The target was a bacterial kinase, or possibly one domain of it.

Target sequence: MLYRFAHKTGSYGVSVIEEDDNQVLVQIEQVIKHPKQGDLHHPNETKNVFFHERKALSQFEKRYTSKSKLRTFNVEELDYIQSLQIAITNLENKLKEENTEHANCSLANLAQLKKDYSIQYKQNFE

Starting nanobody, numbered sequentially along the chain like the target: EVQLVESGGGVVQPGGSLRLSCVASRIISPNAVMAWYRQTPGNQRDWLATIVTPTLFLYADSVKGRFTVSRDNAKNTVYLQMNSLRPEDTALYYCRDYFHDYWGQGTLVTVSS

Structure prediction before any mutation:
């Protein structure tokens, strides 16, 4: 069974690996929303900030969280790679419609991340 | 506001074929991620296929090799070609626009003798 798990500006489908009274250890199985690019403390800004590349959490990466932050959702029959391809493409399409300076910087970051994902997962993200 | 309208459903014998269409009421991005789902009564919607990019198409294992998704941007339409239909393919079929998170009303496919 997978749960929805938000981490910074990204959203993920996760499985529960371990749990105790107050914590659960979750494992990343799907990407639902790819993280936004740039500085989280200065959203939508490009000047006078370091414009961070922000990777999606990796396949099978583990994180601690509280039970209360996990929500059920309809699990789609998608593996991690398929979900990442959909999530990054959907973010790119939204950014192309915005056509702001922040969106263009974000698209440049995503172009580099697609190269990084292609190496990491040995599959063409383009 | 975009509305999606599915069509092409009907009654067909096992082993038959149907082509479903999904027409958007307004022009959507030619690169929009578009998908097909189906639903039987009392169950959640099952994912079938997604057009991610013009060259990347994804399919659920249950339909791989039998169903083909495609799009015609000039007609603002997405298609689902269904071949080798089985009784378990009987369902209400929906298309989805991931950009706006819109769903259609569905078109009914019945596969029976």
């Amino acid at each position: 069974m997978l749960y929805r798990f938000a981490h910074k500006t990204g959203s993920y489908g996760v499985s529960v690996i371990e749990e105790d009274d107050n914590q659960v250890l979750v494992q990343i199985e799907q990407v639902i929303k790819h993280p936004k690019q740039g500085d989280l403390h200065h959203p939508n800004e490009t000047k006078n900030v370091f414009f961070h590349e922000r990777k999606a959490l990796s396949q099978f990466e583990k994180r601690y969280t509280s039970k209360s932050k996990l929500r059920t959702f309809n699990v789609e029959e998608l593996d991690y790679i398929q979900s990442l391809q959909i999530a990054i493409t959907n973010l790119e399409n939204k950014l192309k419609e915005e056509n702001t300076e922040h969106a263009n910087c974000s698209l440049a970051n995503l172009a580099q991340l697609k190269k990084d994902y292609s190496i990491q997962y040995k599959q063409n993200f383009e | 506001e975009v509305q999606l309208v599915e069509s092409g459903g009907g009654v067909v014998q096992p082993g038959g074929s149907l082509r479903l269409s999904c027409v958007a009421s307004r022009i959507i991005s030619p690169n929009a991620v578009m998908a097909w789902y189906r639903q039987t009564p009392g169950n959640q919607r099952d994912w079938l296929a997604t057009i991610v990019t013009p060259t990347l198409f994804l399919y659920a294992d249950s339909v791989k090799g039998r169903f083909t998704v495609s799009r015609d941007n000039a007609k603002n339409t997405v298609y689902l070609q269904m071949n080798s239909l089985r009784p378990e393919d009987t369902a209400l079929y929906y298309c989805r626009d991931y950009f706006h998170d819109y769903w259609g009303q569905g078109t009914l496919v019945t596969v029976s003798s």

All structures and binding changes described here were computed, and none was measured.

## Candidate 1: position 31

The swap Asn31→Trp, in the binder's CDR1, was predicted to weaken binding. Asn31 had made a backbone hydrogen bond to the target's Asn93. Tryptophan kept that bond and also laid its large ring against Asn93, so the contacts did not explain the decline. The starting design remained the incumbent, the best design so far.

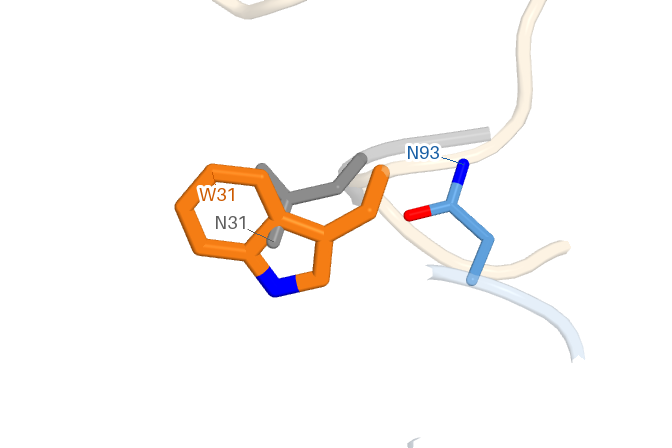
Asn31→Trp beside the target's Asn93, with the old side chain in gray, the new one in orange and target residues in blue. In every panel, a dashed line is a polar contact in that particular model; the description keeps to bonds found in a majority of the models.

## Candidate 2: position 100

With His100→Tyr in CDR3, predicted affinity was higher. Neither histidine nor tyrosine made a lasting contact with the target. The phenol ring may have helped to settle the loop, but the contacts offered no direct explanation. This candidate became the incumbent, and Tyr100 was carried forward.

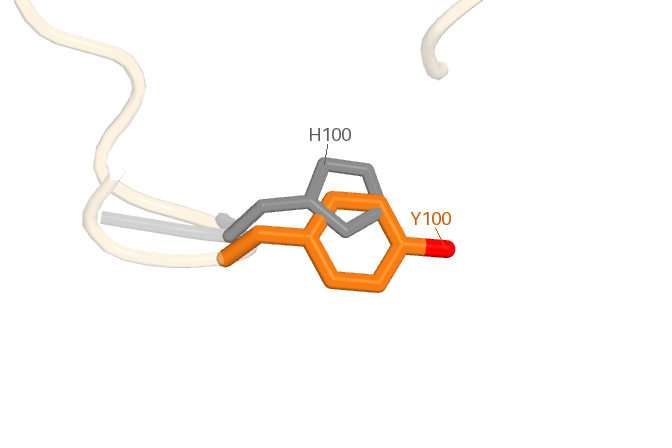
His100→Tyr, with no target residue near enough to be drawn.

## Candidate 3: positions 53 and 99

Combining Thr53→Pro in CDR2 with Phe99→His in CDR3 lowered predicted affinity sharply. The candidate could not be placed reliably on the target. In the incumbent, Thr53 only grazed the target's Thr89, whereas Phe99 lay against its Asn93, Lys94 and Glu97. Proline could have distorted CDR2, and histidine offered a smaller, more polar ring than phenylalanine. Either might have been responsible, and neither was kept.

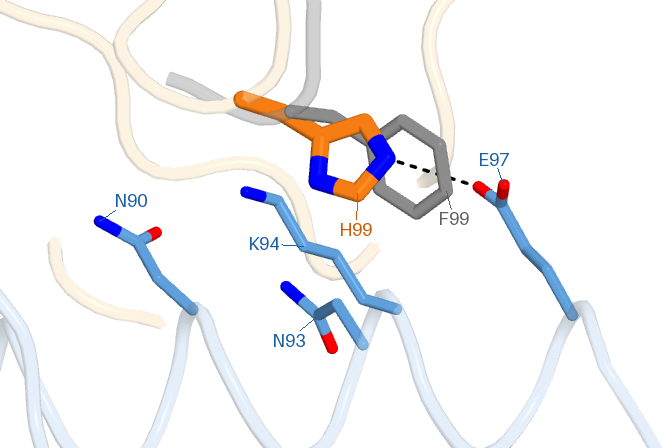
Phe99→His near the target's Asn93, Lys94 and Glu97.

## Candidate 4: position 99

Carrying Phe99→Gln alone, the nanobody was predicted to bind far more weakly. No dependable binding arrangement emerged, and the incumbent kept Phe99. The target's Asn93, Lys94 and Glu97 might have seemed natural partners for an amide, but lysine and glutamate carry methylene groups beneath their charged tips. The result suggested that this patch favored a nonpolar side chain resting on those carbons.

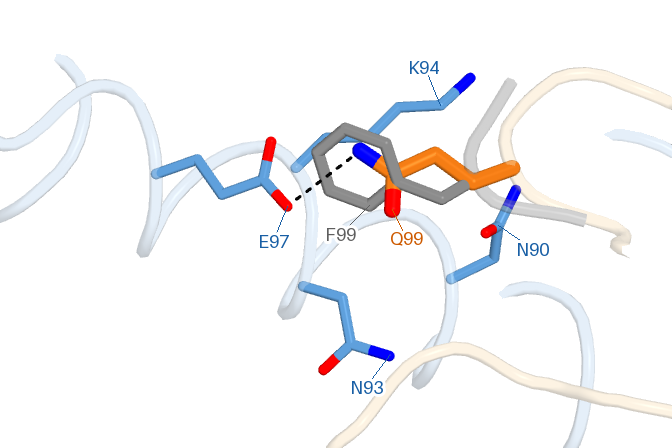
Phe99→Gln with the target's Asn90, Asn93, Lys94 and Glu97.

## Candidate 5: positions 32, 56, 58 and 98

Ala32→Asn, Leu56→Ser, Leu58→His and Tyr98→Gln together brought a large fall in predicted affinity. The model found no convincing complex, and the incumbent stood.

Ala32 had scarcely reached the target's Asn93, but the other positions were more engaged. In CDR2, Leu56 had rested on the target's Gln85, and Leu58 on its Gln82 and Ile86. In CDR3, Tyr98 had also covered Ile86, while its backbone hydrogen-bonded to the target's Asn90. The polar replacements probably stripped away much of the hydrophobic cover on this helix, although no single swap could be blamed.

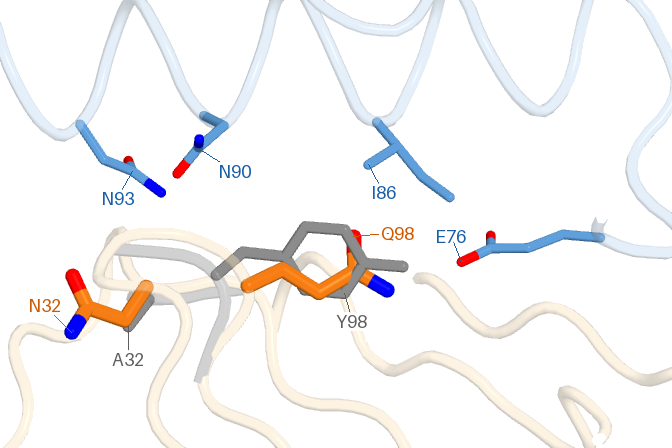
Tyr98→Gln and Ala32→Asn, overlaid on the incumbent's pose, near the target's Glu76, Ile86, Asn90 and Asn93.

## Candidate 6: positions 58 and 98

The pair Leu58→Gln and Tyr98→Asn was predicted to bind much more weakly. Its position on the target was uncertain, and it was set aside. Both original residues had touched the target's Ile86, whose hydrocarbon side chain cannot form hydrogen bonds. Amides buried against it would give up water and receive little in return, a plausible reason for the loss.

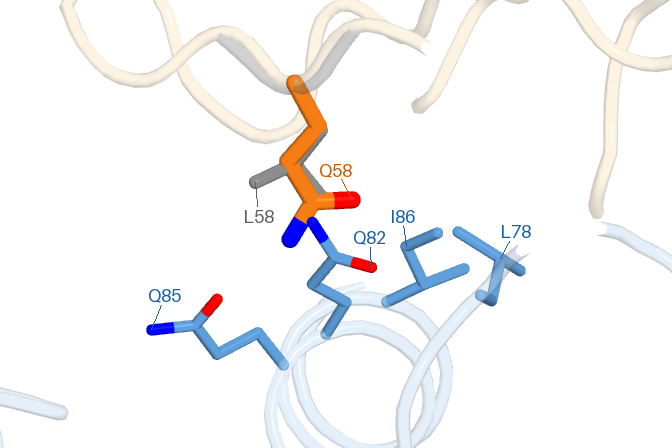
Leu58→Gln, superimposed on the incumbent's pose, with the target's Leu78, Gln82, Gln85 and Ile86.

## Candidate 7: positions 29 and 58

The candidate with Ser29→Lys in CDR1 and Leu58→Ile in CDR2 was predicted to bind more tightly. Serine had only brushed the target's Glu97, but the longer, positively charged lysine lay against it and formed a salt bridge. Ile58 preserved leucine's contacts with the target's Gln82 and Ile86, and the binder's Val52 gained a contact with Gln85 on the same helix. The salt bridge was an appealing explanation, though the two swaps were not separated. Both entered the new incumbent.

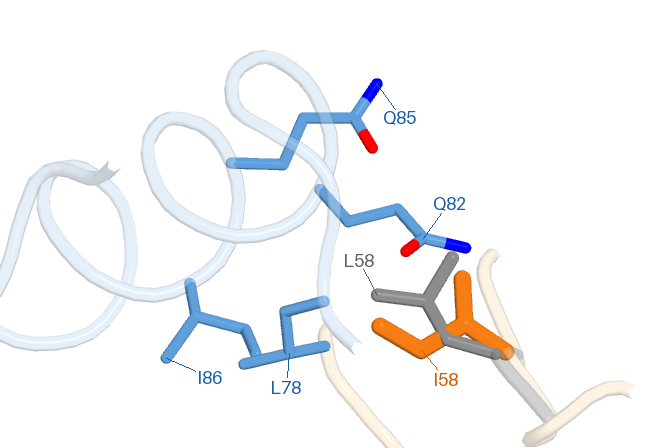
Leu58→Ile among the target's Leu78, Gln82, Gln85 and Ile86.

## Candidate 8: positions 50, 56, 58 and 99

Predicted affinity was far lower with Thr50→Lys, Leu56→Met, Ile58→Val and Phe99→Tyr. No trustworthy complex was obtained, and the incumbent was unchanged. Thr50, in CDR2, had sat against the target's Ile86, so lysine may have forced a long, charged side chain onto a hydrophobic spot. The other swaps were milder: methionine was more flexible, valine shorter, and tyrosine added a hydroxyl. Their separate effects remained unknown.

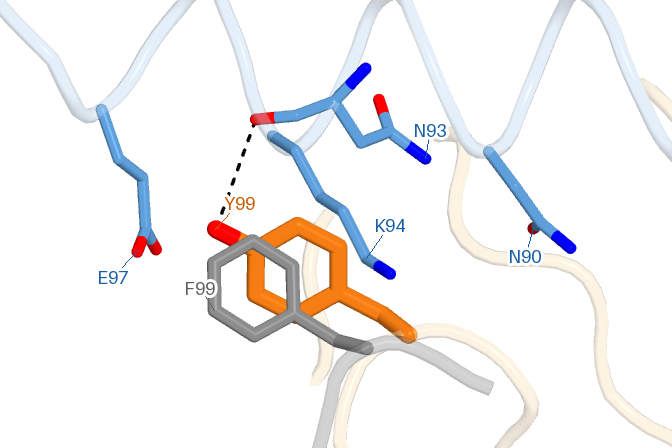
Phe99→Tyr beside the target's Asn93, Lys94 and Glu97.

## Candidate 9: positions 31 and 99

Asn31→Trp with Phe99→Leu gave lower predicted affinity than the incumbent. Trp31 retained the backbone hydrogen bond to the target's Asn93 and spread across Asn93 and Glu97. Leu99 met the same target residues as phenylalanine had, consistent with a nonpolar side chain suiting that patch.

Elsewhere, the binder's Val33 lost contact with the target's Asn90, Val52 parted from Gln85, and Tyr98 lost its backbone hydrogen bond to Asn90. The added packing may therefore have come at the expense of the fit along the helix. The candidate was not retained.

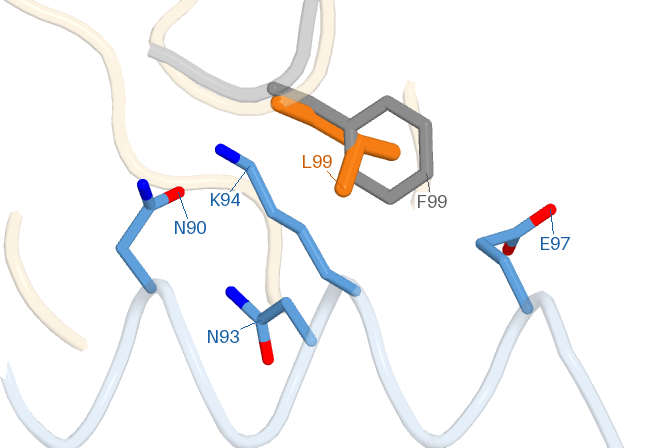
Phe99→Leu with the target's Asn90, Asn93, Lys94 and Glu97.

## Candidate 10: positions 29, 33, 50 and 98

A nanobody bearing Lys29→Arg, Val33→Thr, Thr50→Ser and Tyr98→Asn was expected to bind far more weakly. The model could not settle on a complex, so the incumbent stayed. Arginine preserved the charge that had paired with the target's Glu97, but the other swaps all removed nonpolar surface. Val33 had rested on the target's Thr89 and Asn90, and Thr50 and Tyr98 on its Ile86. Thinner hydrophobic packing was a likely, though unproven, cause.

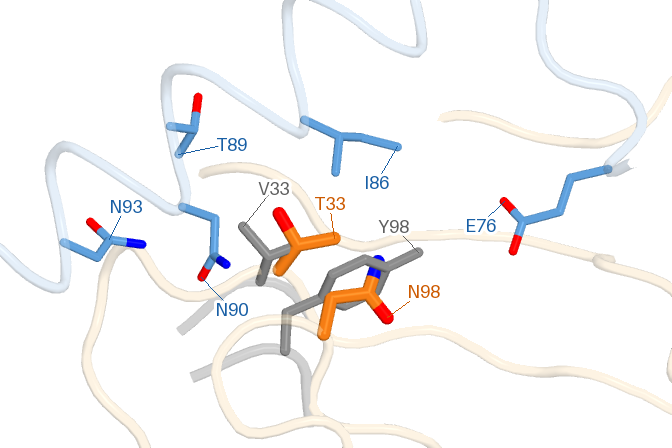
Val33→Thr and Tyr98→Asn, laid over the incumbent's pose, near the target's Ile86, Thr89, Asn90 and Asn93.

## Candidate 11: positions 58 and 98

With Ile58→Leu and Tyr98→Gly, predicted affinity dropped steeply. Leu58 still met the target's Gln82 and Ile86, although the binder's Val52 slipped away from Gln85. Gly98 lost both the packing on Ile86 and the backbone hydrogen bond to the target's Asn90, and merely skimmed Asn90 and Lys94. Since leucine had served at position 58 in earlier incumbents, glycine was the stronger suspect, having removed the ring and probably loosened CDR3. Neither swap was adopted.

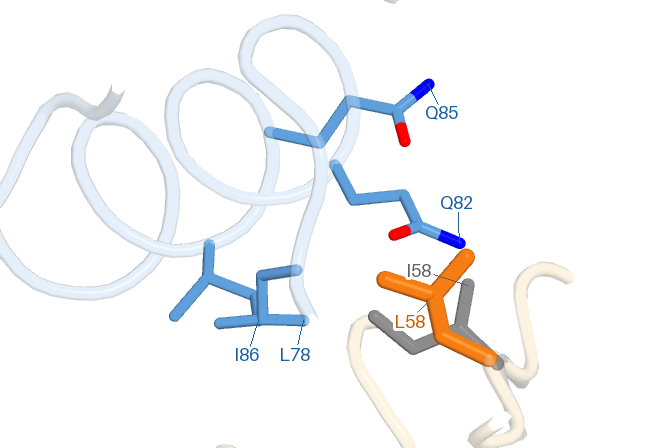
Ile58→Leu near the target's Gln82, Gln85 and Ile86.

## Candidate 12: positions 29 and 99

Lys29→Arg and Phe99→Trp yielded a candidate predicted to bind much more weakly. Arg29 maintained the salt bridge to the target's Glu97 but no longer lay along its side chain. Trp99 touched the target's Asn93, Lys94 and Glu97, as phenylalanine had, while the binder's Val52 lost its contact with Gln85. These modest changes did not account for so large a fall, though the indole may have been too bulky to sit well. The incumbent kept Lys29 and Phe99.

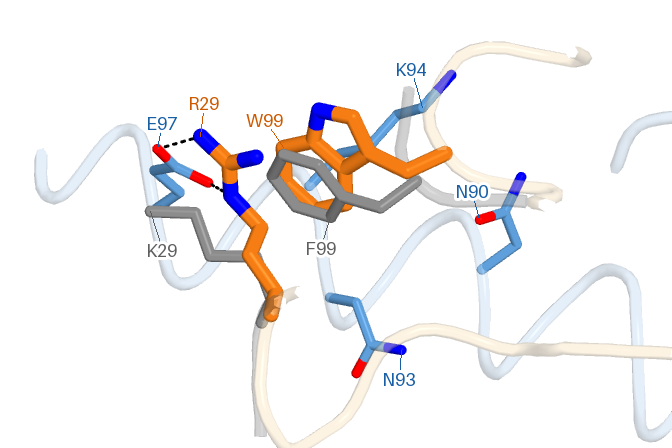
Phe99→Trp and Lys29→Arg with the target's Asn93, Lys94 and Glu97.

## Candidate 13: position 50

The single swap Thr50→Ile left predicted affinity about the same. Isoleucine rested on the target's Ile86, as threonine had. In the binder's framework, Gln44 and Trp47 gained hydrogen bonds to the target's backbone at Val75 and Glu77, respectively. Meanwhile the binder's Val33, Val52 and Ile58 lost their respective contacts with the target's Asn90, Gln85 and Ile86. Gains on the loop seemed to offset losses on the helix, and the incumbent held its place.

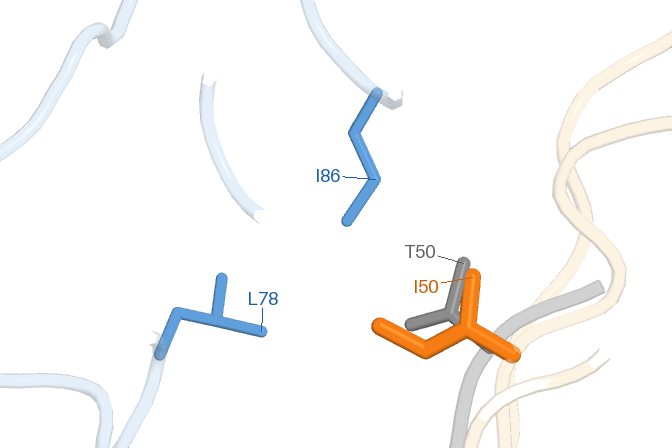
Thr50→Ile beside the target's Leu78 and Ile86.

## Candidate 14: positions 33 and 58

Predicted binding was far weaker after Val33→His and Ile58→Gln. No reliable placement was found, and both swaps were dropped. Histidine put a larger, polar ring where valine had fitted against the target's Thr89 and Asn90. Glutamine replaced the hydrocarbon that had met the target's Gln82 and Ile86. Crowding or poorly satisfied polar groups could have contributed, in line with the earlier candidates that made these positions more polar.

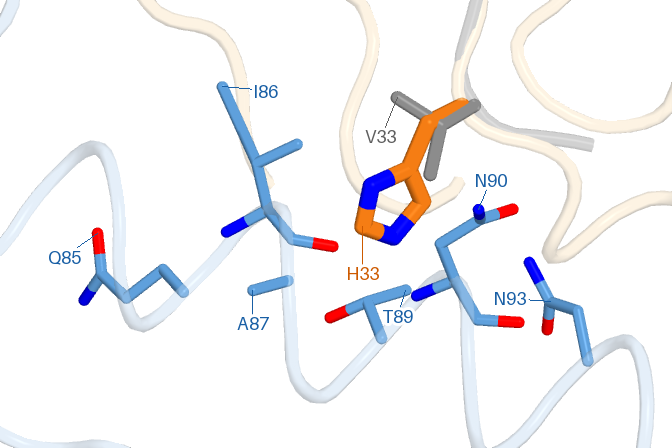
Val33→His, overlaid on the incumbent's pose, near the target's Ile86, Thr89, Asn90 and Asn93.

## Candidate 15: positions 29, 56, 58 and 99

The set Lys29→Ser, Leu56→Asn, Ile58→Leu and Phe99→Gln gave much lower predicted affinity. The binding arrangement was again uncertain, and the incumbent remained. The swaps at 29 and 58 undid candidate 7, removing the charge that had paired with the target's Glu97, and Asn56 replaced the leucine that had covered the target's Gln85. Gln99 had already caused a large predicted loss by itself and might have been sufficient here.

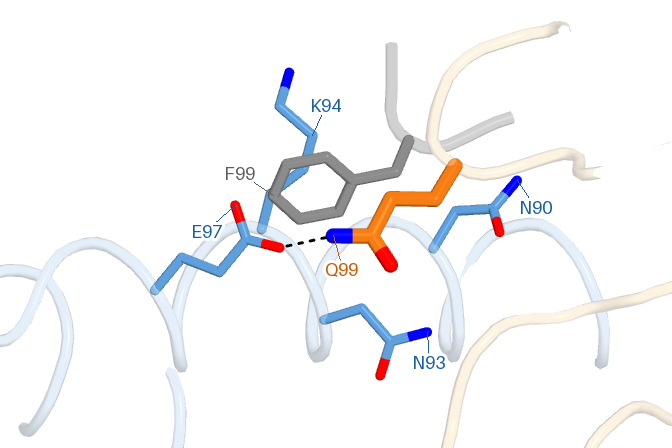
Phe99→Gln near the target's Asn93, Lys94 and Glu97.

## Candidate 16: positions 31, 33, 50 and 99

With Asn31→Trp, Val33→Ile, Thr50→Ile and Phe99→Leu, the nanobody was predicted to bind more tightly. It became the incumbent, with all four swaps.

Trp31 kept its backbone hydrogen bond to the target's Asn93 and extended over Asn93, Lys96 and Glu97. Ile33 retained valine's contacts with the target's Thr89 and Asn90 and also reached Ile86, which Ile50 now only grazed. Leu99 occupied phenylalanine's patch. The binder's Tyr100 gained a hydrogen bond to the target's Glu97, and the framework bonds seen in candidate 13 reappeared. In exchange, the binder's Lys29 kept only its salt bridge to Glu97, Ile58 left Ile86, and Tyr98 lost its backbone bond to Asn90.

Trp31 and Leu99 had lowered predicted affinity in candidate 9, so adding the two isoleucines reversed the outcome. Ile50 alone had been neutral, which hinted that the longer reach of Ile33 mattered, but that swap was never tested by itself.

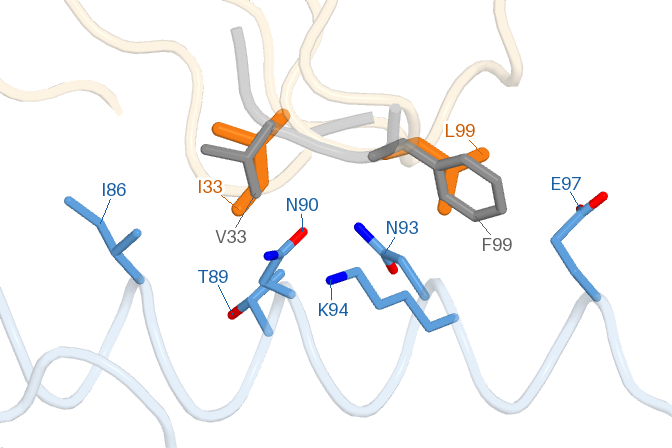
Phe99→Leu and Val33→Ile along the target's Ile86, Thr89, Asn90, Asn93, Lys94 and Glu97.

## Candidate 17: position 99

After Leu99→Phe, predicted affinity was essentially unchanged. Phenylalanine covered the same target residues, Asn93, Lys94 and Glu97, and added a backbone hydrogen bond to Lys94. However, the binder's Trp31 lost contact with the target's Lys96, and Tyr100 lost its hydrogen bond to Glu97. The two nonpolar side chains appeared interchangeable in this setting, and the incumbent kept Leu99.

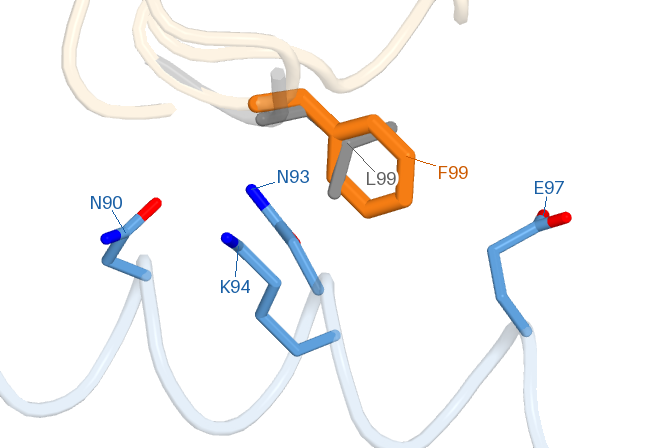
Leu99→Phe with the target's Asn90, Asn93, Lys94 and Glu97.

## The resulting design

Candidate 16 was the best overall, with a confidently modelled interface and far higher predicted affinity than the starting nanobody. It carried Ser29→Lys, Asn31→Trp, Val33→Ile, Thr50→Ile, Leu58→Ile, Phe99→Leu and His100→Tyr.

Final sequence: EVQLVESGGGVVQPGGSLRLSCVASRIIKPWAIMAWYRQTPGNQRDWLAIIVTPTLFIYADSVKGRFTVSRDNAKNTVYLQMNSLRPEDTALYYCRDYLYDYWGQGTLVTVSS

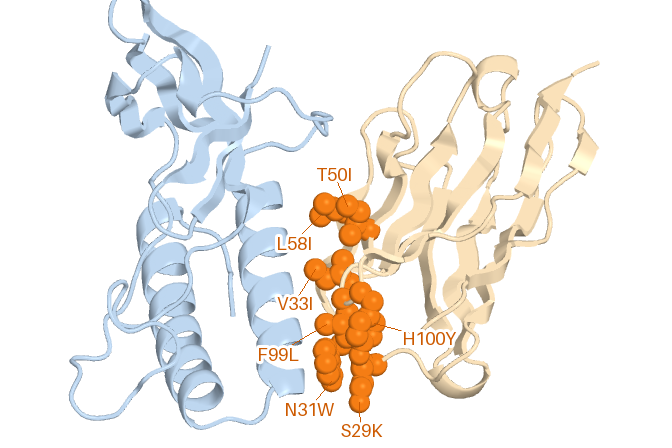
The whole final complex, with the target in pale blue, the binder in pale orange and the side chains that differ from the start as orange spheres.

## What the predictions favored

The predictions favored nonpolar cover along the target's helix from Gln82 to Glu97. Around Ile86 and Thr89, this came from the binder's Ile33, Val52 and Tyr98, with Leu56 and Ile58 covering the target's Gln85 and Gln82. Binder position 50 accepted threonine or isoleucine. Position 99, facing the target's Asn93, Lys94 and Glu97, was best served by leucine or phenylalanine, while Trp31 appeared in an improved design only alongside Ile33, Ile50 and Leu99.

Polar partners were favored at the ends of the site. The binder's Lys29 and Tyr100 engaged the target's Glu97. At the target's loop, the binder's Arg96 formed a salt bridge and Tyr37 a hydrogen bond with Glu76, while Gln44 and Trp47 bonded to the backbone. Those four binder residues were never varied, so their importance rested on the modelled contacts alone.

The clearest swap to avoid was glutamine at binder position 99. Histidine, tyrosine or tryptophan there, lysine at 50, polar residues at 33, 56 or 58, and removal of the Tyr98 ring all accompanied large predicted losses, though only in combination with other swaps.